The target is the cyclophilin-type domain of peptidyl-prolyl cis-trans isomerase 4 from Caenorhabditis elegans.

Target sequence: KNAFVRLVTNFGPLNLELFAPKVPKACENFITHCSNGYYNNTKFHRLIKNFMLQGGDPTGTGHGGESIWDKPFSDEFISGFSHDARGVLSMANKGSNTNGSQFFITFRPCKYLDRKHTIFGRLVGGQDTLTTIEKLETEEGTDVPMVSVVIMRAEV

Starting nanobody, numbered sequentially along the chain: QVQLQESGGGLVQAGGSLRLSCTTSGFTLSDYAMSWFRQAPGEEREFVGAISLGGDYTDYADSVKGRFTISRDNAKNTFYLQMNSLKTEDTAVYYCAKSDENLISRRSEYYDYWGQGTQVTVSS

Computed backbone of the complex, before any changes:
């Protein structure tokens, strides 16, 4: 009943399990964007070692991206879900109930994000890809990877 | 209303130390990511460091790592930058910044509120 998506990046695949029954809005948004090619050729624009990898913004600026409904959508905080491991897939936002298209994958436990960001999946394959990406240098004084990390396509 | 005010700047000799303070009001300090930036004359605003909500994670520009330490005192609504082993290159106006985002960023455009700045001048 959970859904699976493979993000094919220029550094390898990231295989994601999506918690569709428990987190239906965020999962529908992500799966639909993947199916429609919304994330194709988008970058992971924010990389912070020992924290997380963020992407899902077609503009590449960090300020863009919309939900499939063309408006922000509500948070979905599920009892027992926690940013307690590497590989947690969660929605980026600008405060309560402001989910758009941007998402992040944790590099380490980040429990202080619990009930602030909607957890909607986890990495189930491609740990070597995630590790390779984490080691990339960023431009000095920024969180932008010097070598672009690109989602070439998403396979639902 | 969100207010940020920096203090503690001044003139210091190279190798010296300063502690900058950012007094905050209008929000719960521990609920937001906070950052220090600096700007030298004729330069763009430069990331110095950031602390996550809750204080469990800090990030620093390579140029200051090991010399500067970010901290906060939630009871005093104050955000700090301890600067040690200062170099002439550290001369700049230092700004504290608050974002409505929960995630830290090194990019200044992610921060929504800025203080007025405090001048730090490091002489050789």
């Amino acid at each position: 009943k959970n859904a699976f998506v493979r993000l094919v990046t220029n550094f390898g695949p990231l295989n994601l399990e999506l918690f569709a029954p428990k987190v239906p809005k965020a999962c529908e948004n992500f799966i639909t964007h993947c199916s429609n090619g919304y994330y194709n050729n988008t970058k992971f624009h924010r990389l912070i070692k020992n924290f997380m990898l963020q992407g899902g913004d077609p503009t590449g600026t960090g300020h863009g991206g919309e939900s499939i409904w063309d408006k922000p959508f509500s948070d979905e905080f599920i009892s027992g879900f926690s940013h307690d491991a590497r590989g947690v897939l969660s929605m980026a936002n600008k405060g309560s109930n402001t989910n758009g298209s941007q998402f992040f994958i944790t590099f380490r436990p980040c429990k202080y994000l619990d009930r602030k960001h909607t957890i909607f999946g986890r990495l189930v394959g491609g740990q070597d890809t995630l590790t390779t990406i984490e080691k990339l240098e960023t431009e000095e004084g920024t969180d932008v990877p010097m070598v672009s990390v690109v989602i070439m396509r998403a396979e639902v | 209303q969100v207010q940020l005010q920096e203090s503690g700047g001044g003139l210091v000799q190279a190798g010296g130390s300063l502690r900058l303070s950012c007094t905050t009001s209008g929000f719960t300090l521990s609920d937001y990511a906070m950052s220090w930036f600096r700007q030298a004359p004729g330069e763009e605003r430069e990331f110095v460091g950031a602390i996550s909500l809750g204080g469990d994670y800090t990030d620093y520009a390579d140029s200051v790592k090991g010399r500067f330490t970010i901290s906060r005192d939630n009871a005093k609504n104050t955000f700090y930058l301890q600067m040690n082993s200062l170099k002439t290159e550290d001369t700049a106006v230092y700004y504290c910044a608050k974002s409505d985002e929960n995630l830290i960023s090194r990019r200044s455009e992610y921060y929504d509120y800025w203080g007025q700045g405090t001048q730090v001048t490091v002489s050789s």

All structures here are computer models, and the effects on binding are predicted from them rather than measured.

## Mutant 1: I104V

Binder Ile104, in CDR3, rests against target Ile48 and Phe51, and its backbone hydrogen-bonds to target Arg46. With valine, the design ranks far worse and has no reliable binding pose. Valine keeps the beta branch but lacks one carbon, so it may fall short of this hydrophobic patch.

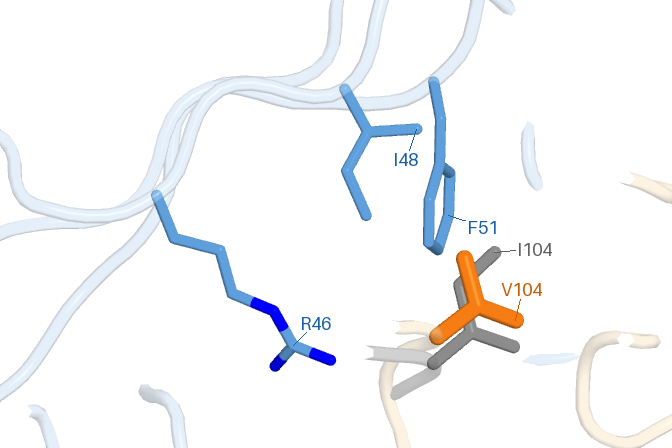
I104V beside target Arg46, Ile48 and Phe51, with the old side chain gray, the new one orange and target residues blue. In every panel, a dashed line is a polar contact in that particular model; the description keeps to bonds found in a majority of the models.

## Mutant 2: Y57F+E109D

Tyr57 in CDR2 touches target Ile48, Asn50, Phe51 and Tyr112 and hydrogen-bonds to the Lys49 backbone. Glu109 in CDR3 lies against target His63. The pair ranks far worse than the starting design, and the model cannot place the binder with confidence. Either the missing hydroxyl or the shorter acid could be responsible.

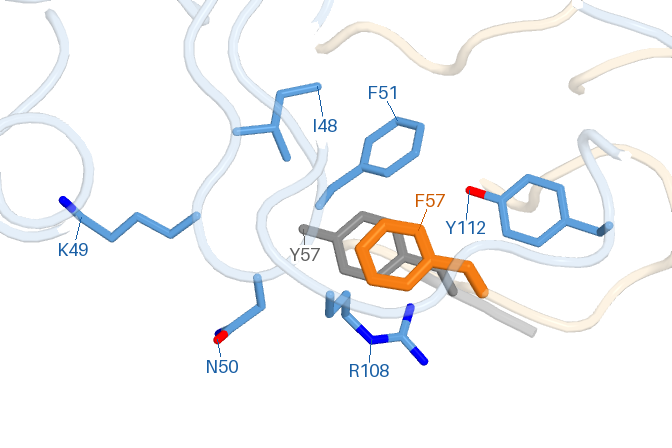
Y57F among target Ile48, Lys49, Asn50, Phe51 and Tyr112.

## Mutant 3: Y57F+Y110F

The same Tyr57 mutation now comes with one at CDR3 Tyr110, which contacts target Arg46, Gly62 and His63. This combination ranks better and becomes the best design so far.

Both rings keep their packing partners, although the bond to target Lys49 goes. Binder Arg107 gains a hydrogen bond to the target His45 backbone and sits near the like-charged Arg46. The rings apparently matter more than the hydroxyls, and E109D becomes the likelier culprit in mutant 2.

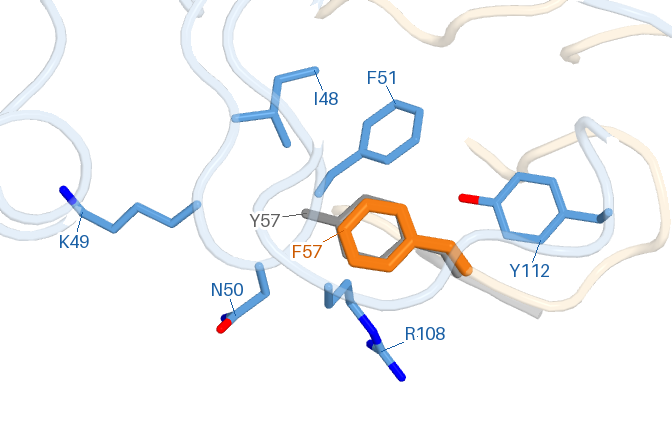
Y57F with target Lys49, Phe51, Arg108 and Tyr112 around it.

## Mutant 4: L103Q

Leu103 in CDR3 sits among target Phe51, Phe104, Leu113 and His117. Glutamine ranks far worse, leaving no dependable model of the complex. Burying an amide in this largely hydrophobic pocket probably costs hydrogen bonds to water that the pocket cannot replace.

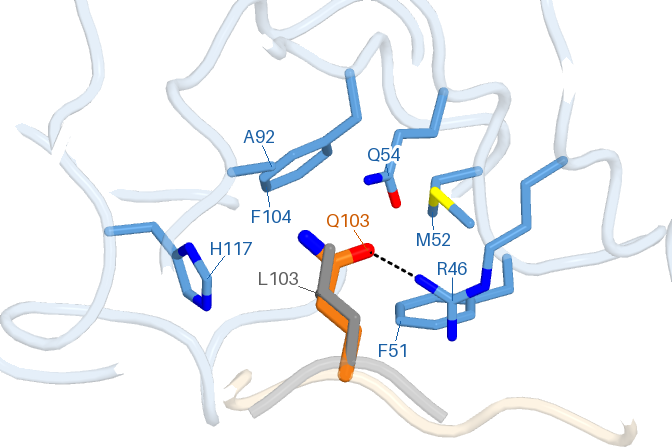
L103Q amid target Phe51, Met52, Ala92, Phe104 and His117.

## Mutant 5: S105D

CDR3 Ser105 hydrogen-bonds to target Asp143. The aspartate mutant ranks far worse, and its placement is uncertain. A plausible reason is that a hydroxyl able to donate to Asp143 becomes a carboxylate that repels it.

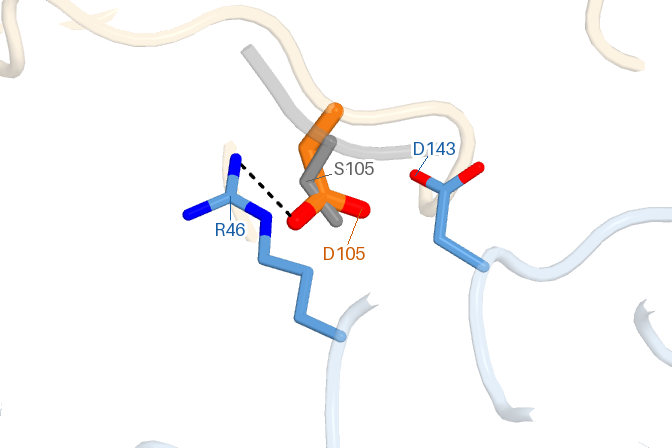
S105D near target Arg46 and Asp143.

## Mutant 6: F57M

Binder Phe57 lies against target Ile48, Asn50, Phe51 and Tyr112. Swapping it for methionine gives a design that ranks far worse, with no convincing pose. Methionine is hydrophobic too, but its flexible chain may be a poor substitute for a rigid ring among aromatic neighbors.

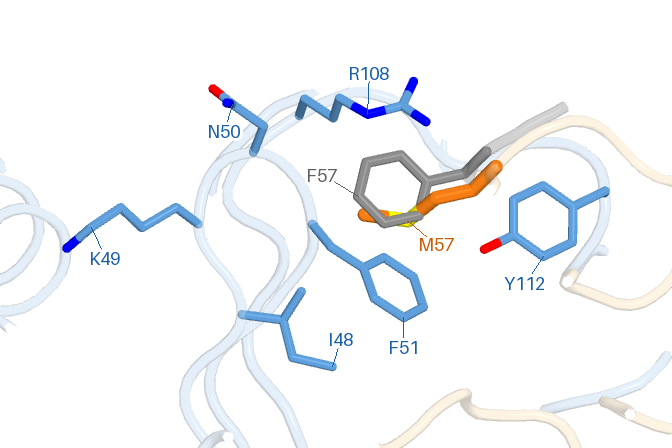
F57M beside target Ile48, Asn50, Phe51 and Tyr112.

## Mutant 7: F110V

The binder's Phe110 covers target Arg46, Gly62 and His63. Valine here ranks far worse, and the model settles on no clear binding mode. The short, branched side chain likely cannot span the surface that the ring covers.

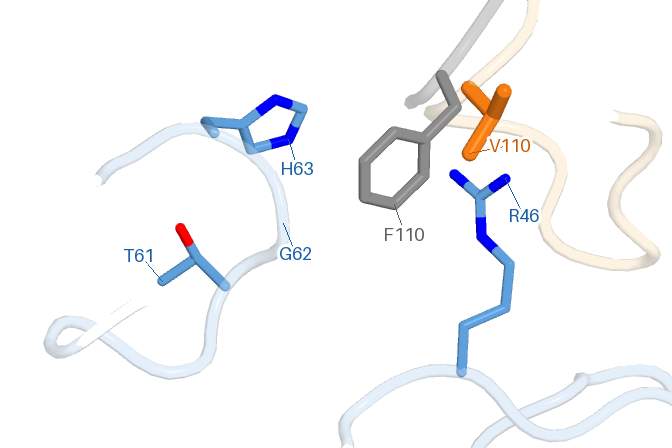
F110V with target Arg46, Thr61, Gly62 and His63.

## Mutant 8: E101D

In the best design so far, CDR3 Glu101 forms a salt bridge with target Arg46 and leans on Lys94. Shortened to aspartate, it ranks far worse.

Asp101 keeps the Arg46 bridge but leaves target Lys94, which pairs with binder Asp100. Binder Leu103 also loses target Phe104, and binder Arg106 stops packing against target Asp143. Holding the bridge with a shorter side chain may pull CDR3 out of position.

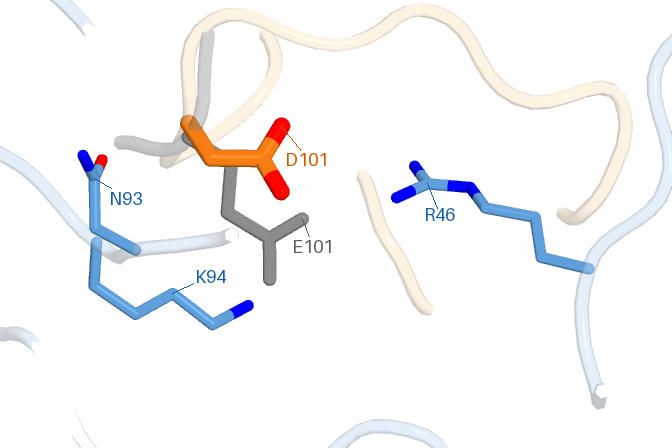
E101D near target Arg46, Asn93 and Lys94.

## Mutant 9: D31S+E101D

The same shortening of Glu101 is joined by a mutation at CDR1 Asp31, which forms a salt bridge with target Lys116. Together they rank far worse than the best design so far and yield no trustworthy complex. Since E101D is already costly alone, the effect of removing Asp31's charge cannot be read from this.

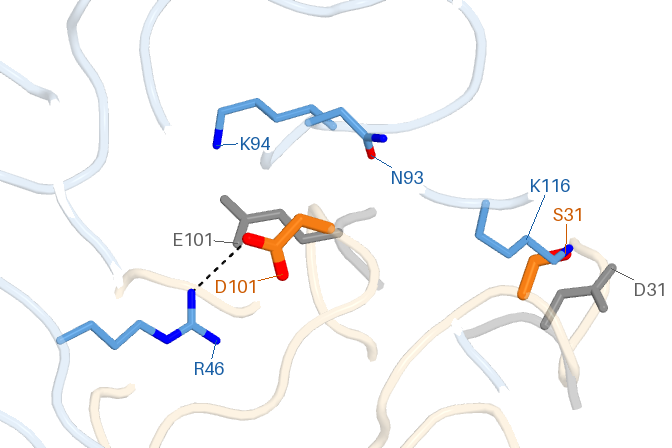
D31S+E101D with target Arg46, Asn93, Lys94 and Lys116.

## Mutant 10: G54D

Gly54 in CDR2 makes no consistent contact with the target. Aspartate ranks better and is carried forward with Y57F+Y110F. The new side chain meets target Tyr112, while binder Asp56 gives up its contact there. Position 54 may be better placed to reach that ring, or replacing glycine may steady the loop.

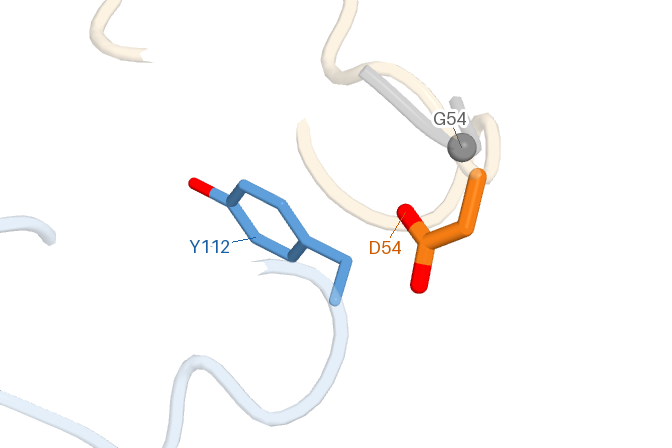
G54D next to target Tyr112.

## Mutant 11: F110Y

Binder Phe110, now touching target Gly62 and His63, gets its hydroxyl back. The reversion ranks far worse. Tyr110 contacts target Arg46 instead, and binder Glu101 loses the salt bridge it makes with target Lys94 in this background. This isolates position 110 and suggests that the hydroxyl shifts the ring unfavorably, so Y110F probably contributes to mutant 3's gain.

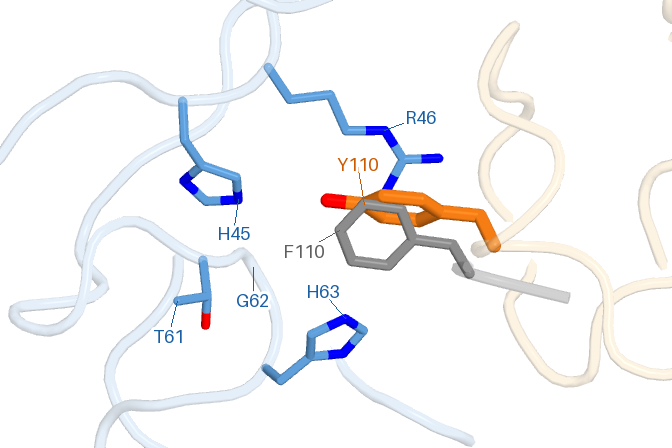
F110Y among target His45, Arg46, Gly62 and His63.

## Mutant 12: D112S

The binder's Asp112, in CDR3, has no regular partner on the target. Serine ranks worse and finds none either. Binder Arg107 switches its hydrogen bond from the backbone of target His45 to that of Thr61. Binder Glu109 gains packing with target His63, while binder Glu101 loses packing with target Lys94. The effect looks indirect, perhaps through loop shape.

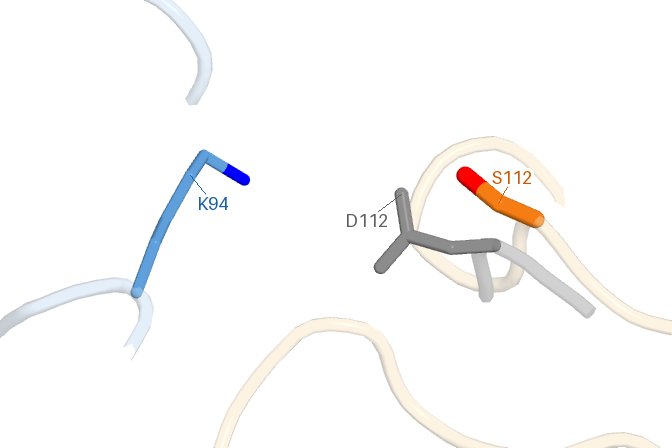
D112S shown with target Lys94.

## Mutant 13: R107T

CDR3 Arg107 forms a salt bridge with target Asp143, hydrogen-bonds to the His45 backbone and lies along Thr142 and Val144, close to target Arg46. Threonine ranks far worse, with the pose left unresolved. Any relief from repulsion by Arg46 seems outweighed by losing arginine's reach and polar bonds.

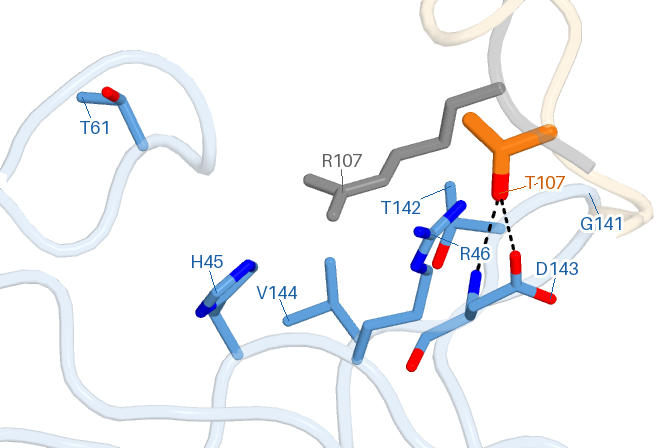
R107T with target His45, Arg46, Thr142, Asp143 and Val144.

## Mutant 14: R106H

Next door, binder Arg106 touches target Gly141 and Thr142, and its backbone hydrogen-bonds to Asp143. Histidine ranks better, so it joins the best design so far.

His106 keeps the backbone bond and rests on target Thr142 and Asp143. A compact ring may suit this loop better than a long, flexible chain. The contacts explain the gain only partly, since binder Asn102 and Ile104 lose touch with target Lys116 and Phe51, respectively.

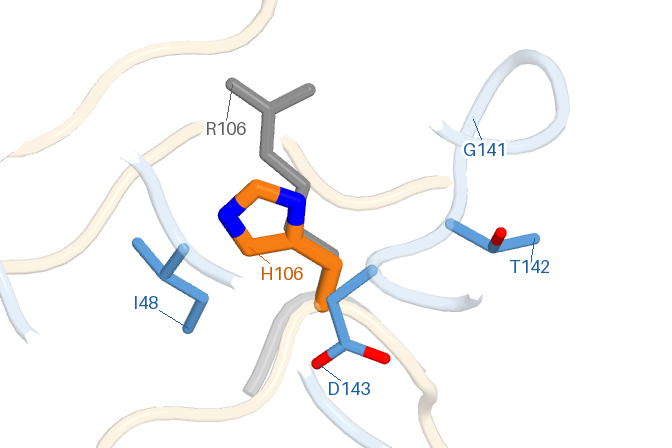
R106H beside target Gly141, Thr142 and Asp143.

## Mutant 15: S52T

Ser52 in CDR2 sits against target Tyr112, and threonine adds a methyl group to it. The result ranks worse. Thr52 still meets Tyr112, and binder Asn102 and Ile104 regain packing contacts, but binder Leu103 loses target Ala92. The extra bulk may alter how the binder seats, though the contacts offer no clear explanation.

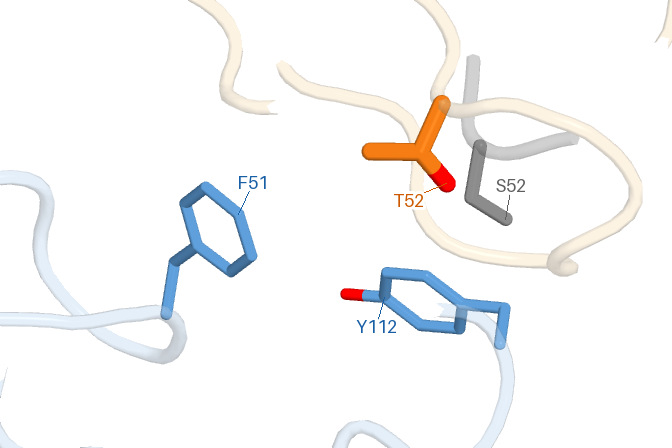
S52T near target Phe51 and Tyr112.

## Mutant 16: R107Y

Tyrosine replaces binder Arg107, which still links target His45 with Thr142, Asp143 and Val144. This mutant ranks far worse and cannot be reliably positioned. With both a small polar residue and a large aromatic one faring poorly, the site probably depends on arginine's charge and hydrogen-bonding geometry.

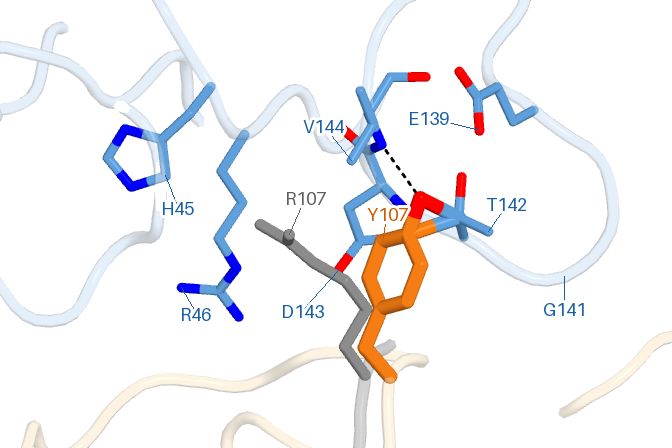
R107Y among target His45, Arg46, Thr142, Asp143 and Val144.

## Mutant 17: D54S+F57I

Binder Asp54 touches target Tyr112, while Phe57 now contacts target Asn50, Phe51, Arg108 and Tyr112. The double mutant ranks far worse. Ser54 has no lasting contact, and Ile57 trades target Asn50 for Cys110. Contacts gained by binder Asn102 with target His117, and by binder Ile104 with target Phe51, do not compensate. This fits a preference for a ring at 57, but the two mutations cannot be separated.

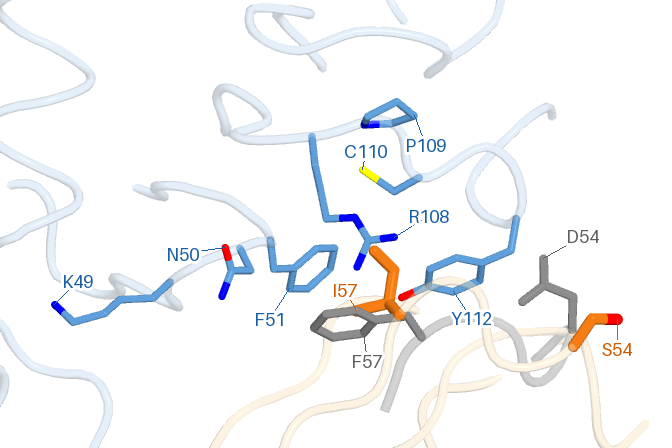
D54S+F57I with target Asn50, Phe51, Arg108, Cys110 and Tyr112.

## The final design and what the target wants

The overall best is mutant 14, carrying G54D+Y57F+R106H+Y110F. It ranks far better than the start, and its interface is predicted with confidence.

Final sequence: QVQLQESGGGLVQAGGSLRLSCTTSGFTLSDYAMSWFRQAPGEEREFVGAISLDGDFTDYADSVKGRFTISRDNAKNTFYLQMNSLKTEDTAVYYCAKSDENLISHRSEFYDYWGQGTQVTVSS

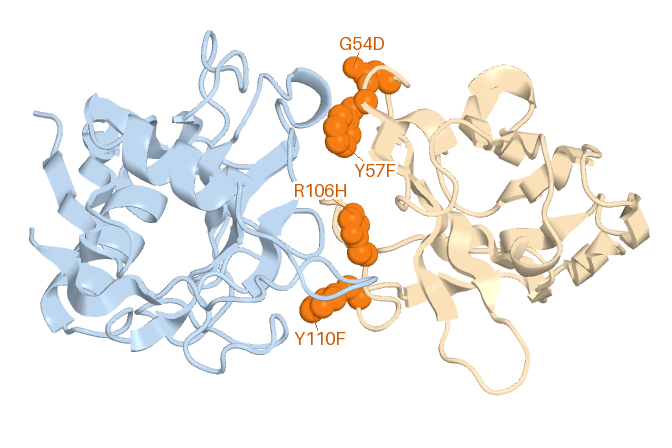
The final complex, with the target pale blue, the binder pale orange and side chains that differ from the start as orange spheres.

The predictions favor a CDR3 with a hydrophobic center: Leu103 in the pocket lined by target Phe51, Ala92, Phe104, Leu113 and His117, and Ile104 against target Ile48. Around it they favor polar side chains of suitable length, with Glu101 reaching target Arg46 and Lys94, and Ser105 and Arg107 engaging target Asp143. Histidine is preferred to arginine at binder position 106. On the flanks, they favor Phe57 near target Phe51 and Tyr112, Asp54 beside that same tyrosine, and Phe110 over target Gly62 and His63.

For predicted binding, avoid an amide in the leucine pocket, an acid facing target Asp143, shorter side chains at binder positions 101 and 104, loss of the ring at 57 or 110, a hydroxyl on ring 110, and replacement of Arg107. Binder Ser52 and Asp112 are also best kept, even though the latter makes no steady contact with the target.